# Designing a nanobody against a putative chaperone

The target is a putative chaperone protein from Gammaproteobacteria, possibly just one domain of it. Its site combines strand residues, loop residues and helical arginines.

Target sequence: MIIGIDLGTTNSLAAVWRNGQSELIPNALGKFLTPSVVCVDEDGMVLTGEAARDLQLIKPQNCASNFKRMMGTSKTLKLGGREFRAEELSSLILRQLKEDAEKLFGRRSH

Starting nanobody: QVQLVESGGGLVQAGGSLRLSCAASGSISSFFITGWYRQAPGKQRELVAAISNKGILAYADSVKGRFTLSRDNAKNTVYLQMNSLKPEDTAVYYCNVGESADYWGQGTQVTVSS

Co-folded model of the target and the binder:
Amino acid sequence: MIIGIDLGTTNSLAAVWRNGQSELIPNALGKFLTPSVVCVDEDGMVLTGEAARDLQLIKPQNCASNFKRMMGTSKTLKLGGREFRAEELSSLILRQLKEDAEKLFGRRSH
Amino acid sequence: QVQLVESGGGLVQAGGSLRLSCAASGSISSFFITGWYRQAPGKQRELVAAISNKGILAYADSVKGRFTLSRDNAKNTVYLQMNSLKPEDTAVYYCNVGESADYWGQGTQVTVSS
């Protein structure tokens, strides 16, 4: 199973390559778009996607979005009093998308 | 502001075909996904088919092999070709962009008689 990820500035999506064609992968909410938002609180708890976008409205100091444009730089973003590189935040989105794909298809790995 | 107009619905006998169109006024080139949804009486709206801005498709299992989604970017239009129609395909069909509550069409009725 090959998973392709389009990590966009505002939204990200995942697709699986199988049987000679690509197919979109829904997230846990049944939607294909996952907002490219990450929140990390002072305890290190991580939230991604639509829930993170909702939390960003009330706790913006814990959350980041639009961080794709900082990829490849030495700049950091402060979330919950901790410093993060854009690559680290992107990896949290990637992990979530991989989990969504595994839930849809990974149960059949035997 | 984007407005969506669905067309192509109607009454058809089981086994027949219809082609739905969703035309957008304004630019839809910035949307990552466009899709068709349907709602039968007493049911929740459900996904039928979707296409990403890069042409990657999804279909509901109930329509795979019978329905084909395509997009004409020059006309800002998405088409749903529906073949081998069944009575359970009877519903109002809506198109949507961006998986957003703000970008729904008015809907077009499809009725499949047995």

Numbering is sequential along each chain, not a standard antibody scheme. All structures and changes in binding are computational predictions, not measurements.

Initially, the binder's CDR2 loop lies along target Ser22 to Leu24, while CDR1 and CDR3 meet the target loop containing Lys31, Phe32 and Leu33. Each step mutates the incumbent, the best-ranked binder up to that point.

## Step 1

Q: What does N53V+E99D do to the starting design?

A: It ranks far worse, with no reliable pose. Binder Glu99 hydrogen-bonds to the backbone of target Phe32 and Leu33, and the shorter aspartate may not reach. Binder Asn53 has no lasting contact, but its mutation could also contribute.

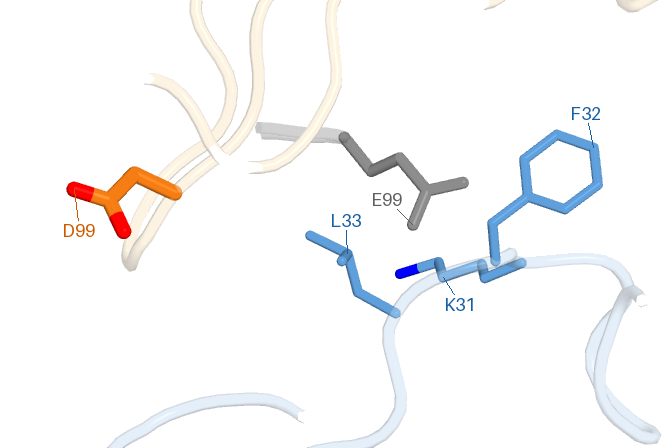
E99D is overlaid on the earlier pose near target Lys31, Phe32 and Leu33, with the old side chain gray, the new orange and the target blue. In every panel, a dashed line is a polar contact in that particular model; some don't hold up in repeat predictions, and the text doesn't count them.

## Step 2

Q: How does F32Y+I56T+L57I+A58V fare?

A: The combination is computed to be very unfavorable, and its placement is uncertain. Binder Phe32 originally touches target Asn11 and Leu33, while binder residues 56 to 58 all meet target Leu24. Added polarity and branching may disturb both patches.

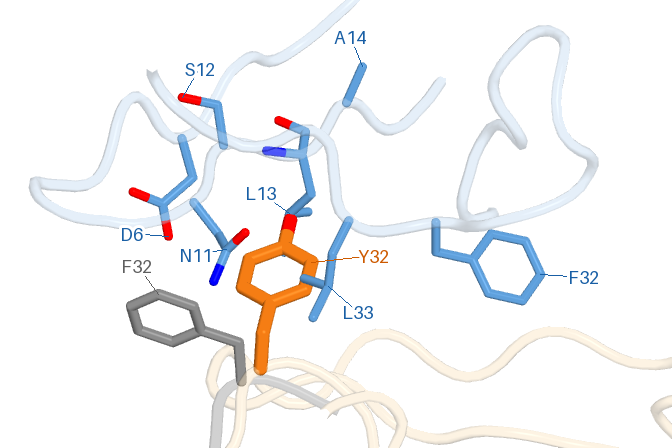
F32Y is overlaid on the earlier pose near target Asn11 and Leu33.

## Step 3

Q: What follows from F32N+L57P+G98L+E99D?

A: The design ranks much worse and finds no convincing pose. Binder Leu57 forms a backbone hydrogen bond with target Leu24. Proline lacks a backbone NH and may disrupt that pairing, though the lost aromatic ring and altered CDR3 are also suspects.

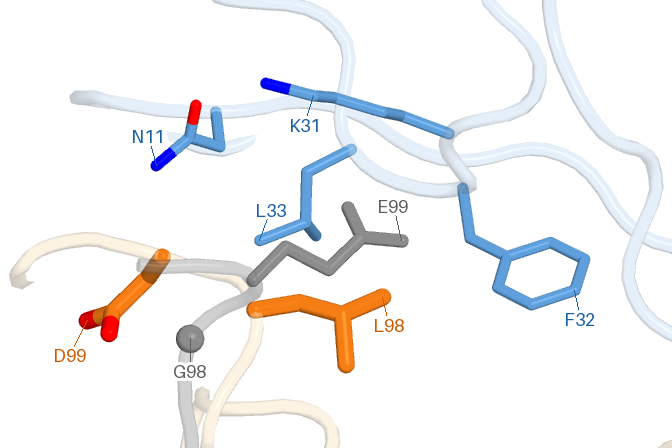
E99D and G98L are overlaid on the earlier pose near target Lys31, Phe32 and Leu33.

## Step 4

Q: And A58G+E99F?

A: This pair is computed to be strongly unfavorable, leaving the pose unresolved. Glycine removes the binder methyl group touching target Leu24 and Phe32, and phenylalanine cannot reproduce binder Glu99's side-chain hydrogen bonds.

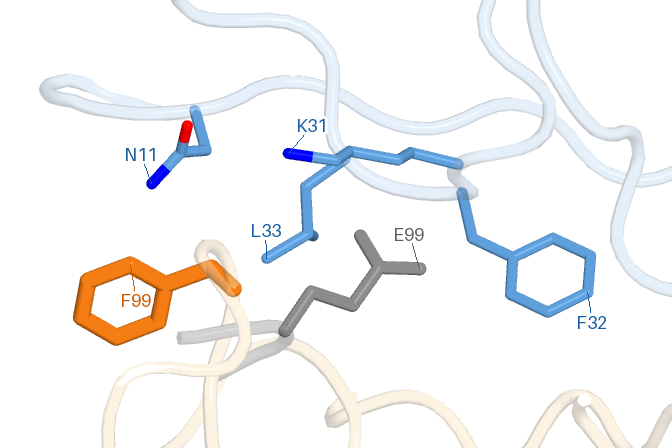
E99F is overlaid on the earlier pose near target Lys31, Phe32 and Leu33.

## Step 5

Q: What happens with G98E+D102T in CDR3?

A: It ranks better and becomes the incumbent. Where glycine only grazed target Leu33, binder Glu98 rests against target residues 31 to 33 and hydrogen-bonds to the Phe32 and Leu33 backbone, apparently taking over Glu99's role. Binder Thr102 brushes target Lys31, and binder Phe31 gains contact with target Asn11, Leu13 and Leu33. Binder Phe32 and Ala58 lose some packing.

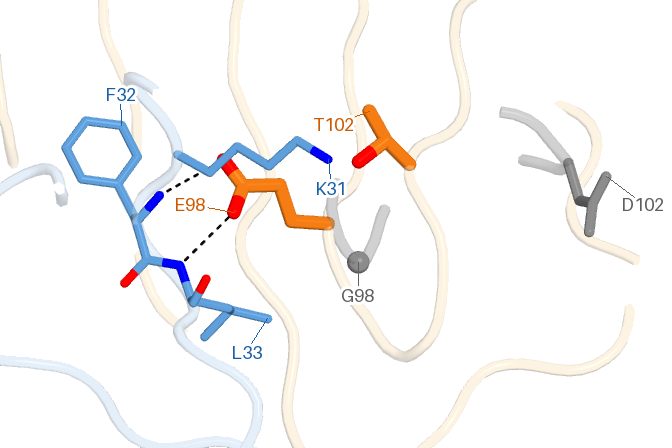
G98E and D102T are shown with target Lys31, Phe32 and Leu33.

## Step 6

Q: Where does F31Y+E98L+E99R+S100G land?

A: It ranks far worse than the incumbent, without a dependable pose. Leucine cannot make binder Glu98's side-chain hydrogen bonds, a plausible cause. The mutations also alter binder Phe31, beside target Leu13, and binder Ser100, whose backbone bonds to target Arg53.

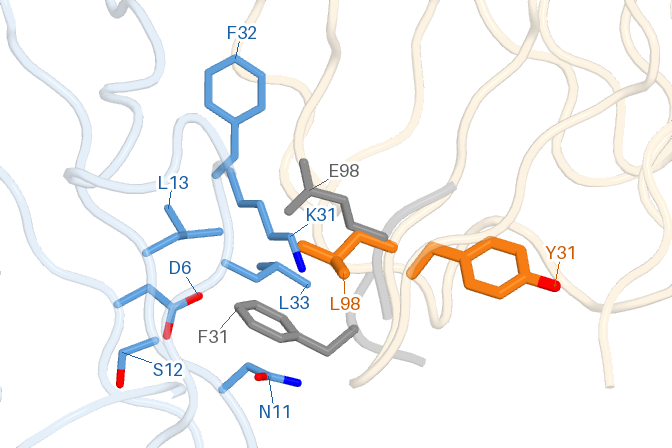
E98L and F31Y are overlaid on the earlier pose near target Asn11, Leu13 and Leu33.

## Step 7

Q: What about F31E+A58V+E98L+S100I?

A: This too is computed to be very unfavorable, with no clear placement. Binder Glu98 is again lost, and a glutamate at binder position 31 could be repelled by target Asp6. Neither cause is isolated.

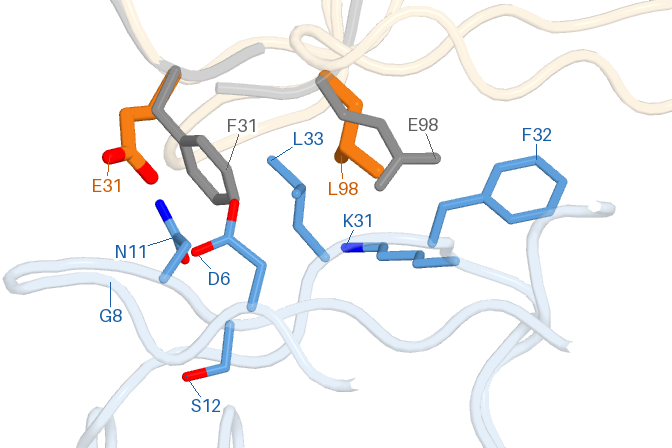
F31E and E98L are overlaid on the earlier pose near target Asp6, Phe32 and Leu33.

## Step 8

Q: How does CDR2 respond to I56Y+L57V?

A: The variant ranks worse. Binder Val57 keeps the backbone bond to target Leu24. Binder Tyr56 reaches target Leu13 but gives up isoleucine's contact with target Glu23, and binder Ser52 loses its packing against target Leu24. The ring may fit less snugly.

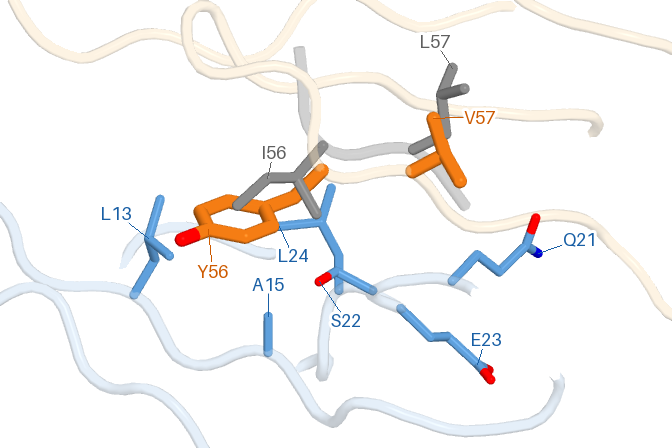
I56Y and L57V are shown with target Leu13, Ala15, Glu23 and Leu24.

## Step 9

Q: What is the effect of F31L+I56R?

A: The ranking is essentially unchanged, so the incumbent stays. Binder Leu31 retains most of phenylalanine's contacts. Binder Arg56 hydrogen-bonds to target Ser22 and forms a salt bridge with target Asp6, but binder Lys54 loses its own bridge to Asp6, suggesting an even trade.

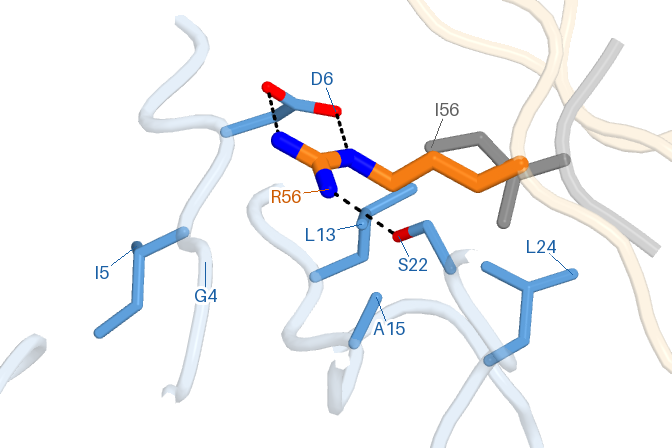
I56R is shown with target Asp6, Ala15, Ser22 and Leu24.

## Step 10

Q: How does F31W+A58D compare?

A: It ranks far worse, and no trustworthy pose emerges. Tryptophan may crowd the space near target Asn11 and Leu13, while aspartate brings charge to a binder position that touches nonpolar target Phe32.

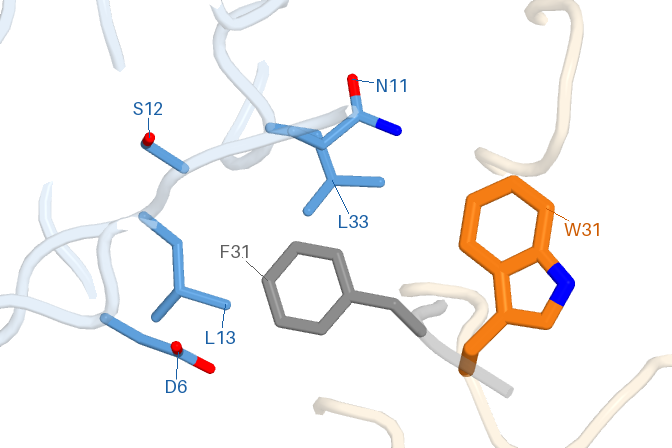
F31W is shown with target Asn11, Leu13 and Leu33.

## Step 11

Q: What comes of L57I+S100D?

A: The pair is computed to be highly unfavorable, with the pose in doubt. Both binder positions use their backbones to bond, 57 to target Leu24 and 100 to target Arg53, so the contacts do not explain the drop.

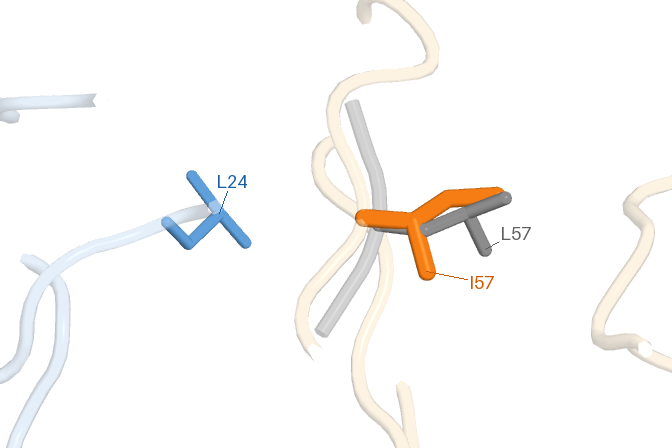
L57I is shown with target Leu24.

## Step 12

Q: What if F31L returns, as F31L+A58K?

A: This is computed to be favorable, and both mutations are kept. Alanine touched only target Phe32, whereas binder Lys58 also lies along target Leu24 and forms a salt bridge with target Glu23. Its long hydrocarbon stem and charged tip plausibly suit this mixed surface. Binder Leu31 still meets target Asn11, Leu13 and Leu33.

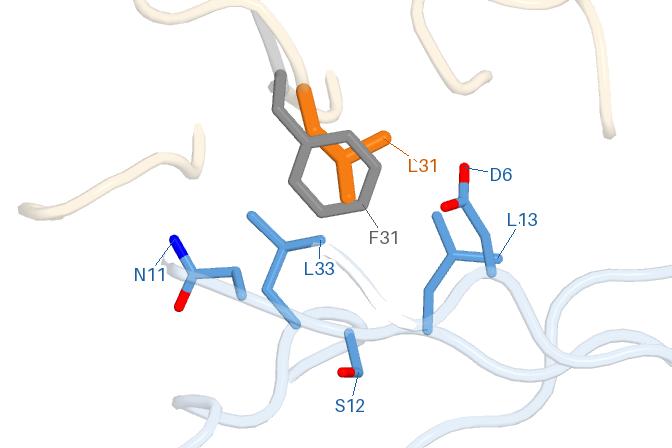
F31L is shown with target Asn11, Leu13 and Leu33.

## Step 13

Q: How does L31Y+I51Q+L57F+S100F perform?

A: It ranks worse. Binder Tyr31 holds none of leucine's contacts, and binder Ile33 loses touch with target Leu24. Binder Phe100 reaches target Thr10 and bonds through its backbone to target Arg53, apparently without compensating. Contacts at binder positions 51 and 57 are unchanged.

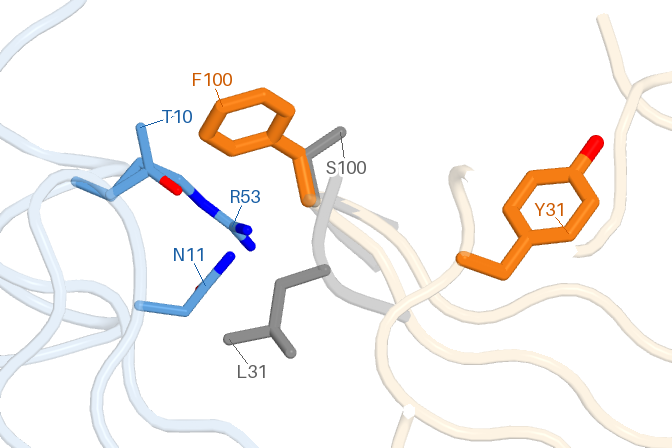
L31Y and S100F are shown near target Thr10, Asn11 and Arg53, with the old binder overlaid on the new pose.

## Step 14

Q: What does the acidic set I28D+F32E+E99D+S100D do?

A: It ranks better, and all four mutations carry forward. Binder Glu32 sits more fully against target Leu33, and binder Thr102 gains a hydrogen bond to target Lys31, although binder Leu31 loses packing. The new aspartates make little or no contact, so the gain is only partly explained. E99D, seen in earlier losing variants, may be tolerable now that Glu98 holds the target loop.

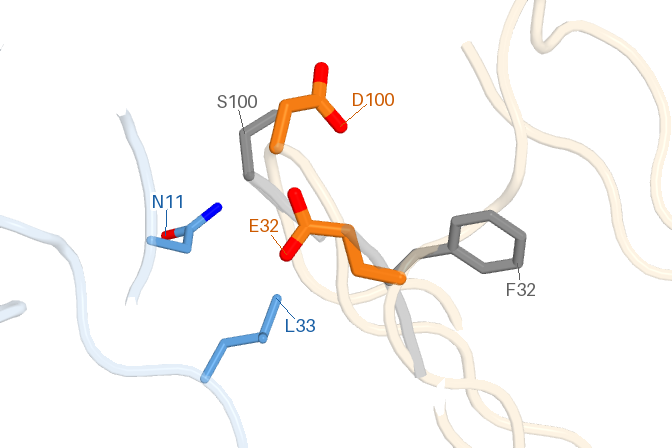
F32E and S100D are shown with target Asn11 and Leu33.

## Step 15

Q: How about S52T+I56D?

A: The design ranks far worse and cannot be placed with confidence. Binder Ser52 only skims target Leu24, making Ile56 the likelier loss: aspartate substitutes charge for a nonpolar group lying against target Ala15 and Leu24.

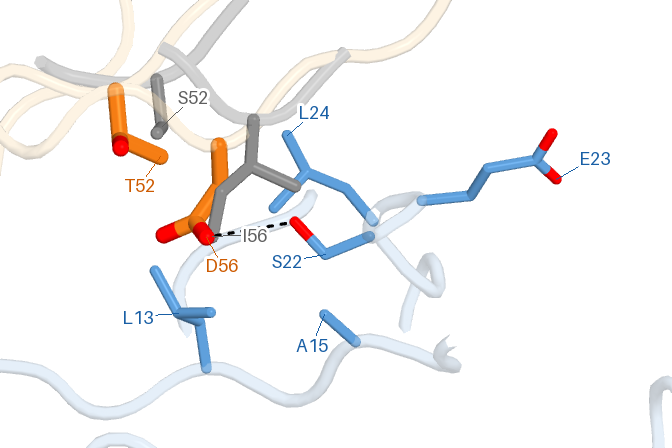
I56D and S52T are shown with target Ala15, Ser22, Glu23 and Leu24.

## Step 16

Q: What results from I56N+E98S?

A: It is computed to be strongly unfavorable. Binder Asn56 gains a hydrogen bond to target Ser22 but loses contact with target Glu23. Binder Ser98 merely grazes target Leu33, and glutamate's bonds to the loop vanish, as does binder Thr102's bond to target Lys31. Losing this hold probably outweighs binder Leu31's recovered packing.

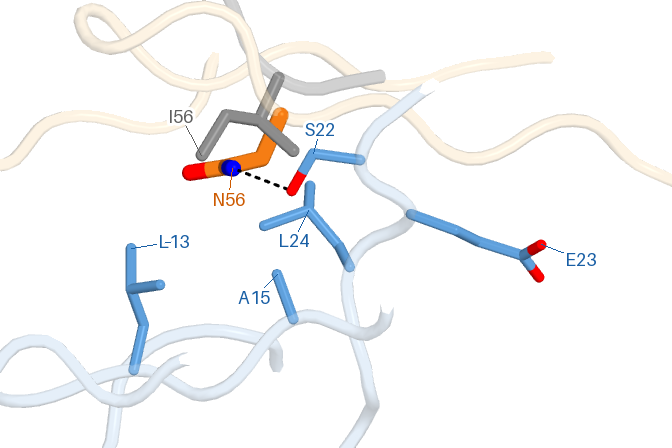
I56N is shown with target Ala15, Ser22, Glu23 and Leu24.

## Step 17

Q: Where does E32Y+I33M+D99Y+T102A stand?

A: It ranks worse. Binder Met33 adds contact with target Leu24, and binder Tyr99's backbone bonds to target Asn11. However, binder Tyr32 leaves target Leu33 and Ala102 cannot hydrogen-bond to target Lys31 as threonine did, losses that may outweigh the gains.

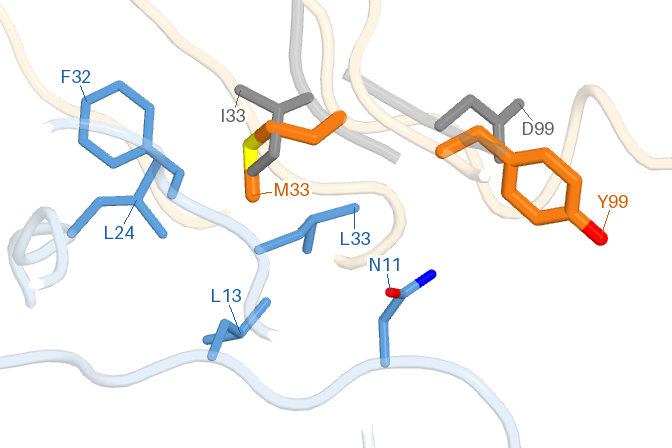
I33M and D99Y are shown with target Asn11, Leu24, Phe32 and Leu33.

## Step 18

Q: What does I51N+K58G change?

A: The variant ranks much worse. Binder position 51 remains peripheral. Glycine removes binder Lys58's possible repulsion with target Arg108, but also its packing and its salt bridge with target Glu23. Binder Leu57's backbone bond disappears too, suggesting that position 58 steadies its neighbor.

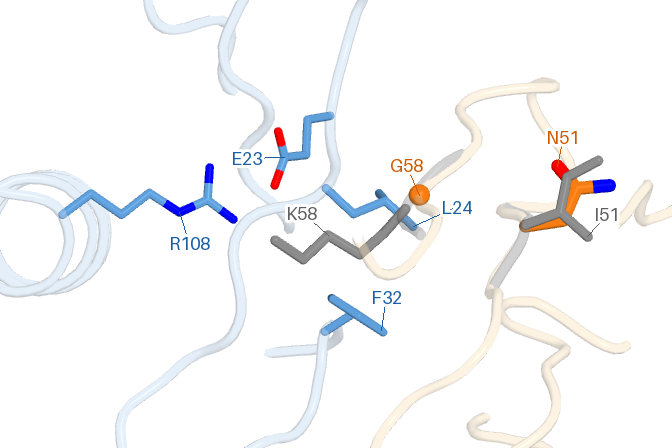
K58G and I51N are shown with target Glu23, Leu24, Phe32 and Arg108.

## The resulting design

The best design comes from step 14 and carries I28D+F31L+F32E+A58K+G98E+E99D+S100D+D102T. It ranks far better than the start, with moderate confidence in its predicted interface.

Final nanobody: QVQLVESGGGLVQAGGSLRLSCAASGSDSSLEITGWYRQAPGKQRELVAAISNKGILKYADSVKGRFTLSRDNAKNTVYLQMNSLKPEDTAVYYCNVEDDATYWGQGTQVTVSS

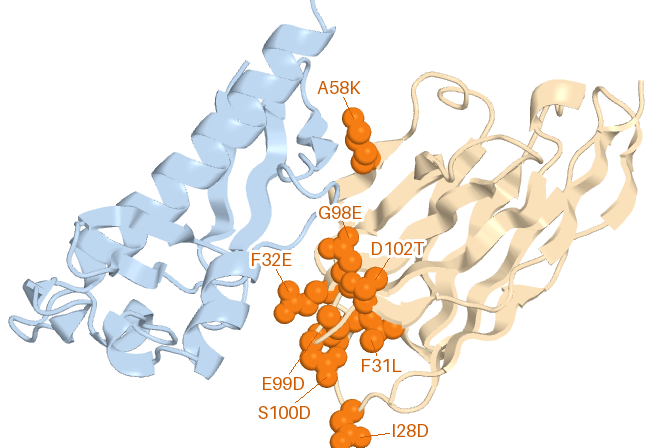
The final complex shows the target in pale blue, the binder in pale orange and side chains that differ from the start as orange spheres.

## What this target wants

Along the target strand, the predictions favor a compact nonpolar side chain at binder position 56, backbone pairing from position 57 to target Leu24, and a lysine at 58 reaching target Glu23. Binder Lys54 supplies a salt bridge to target Asp6; a design with Arg56 filling that role ranks about equally.

At the target loop, they favor a glutamate that reaches the backbone of Phe32 and Leu33, here binder Glu98, with binder Thr102 bonding to target Lys31. Binder Ile33, Leu47 and Ala50 provide nonpolar cover for target Phe32, and binder Glu32 rests against target Leu33.

They argue against removing that backbone-binding glutamate, and against small polar residues at binder position 56, glycine or aspartate at 58, and tyrosine or tryptophan at 31. Like charges remain between binder Lys58 and target Arg108, and between binder Lys64 and target Arg18. Because every step combines mutations, each single-position preference is an inference.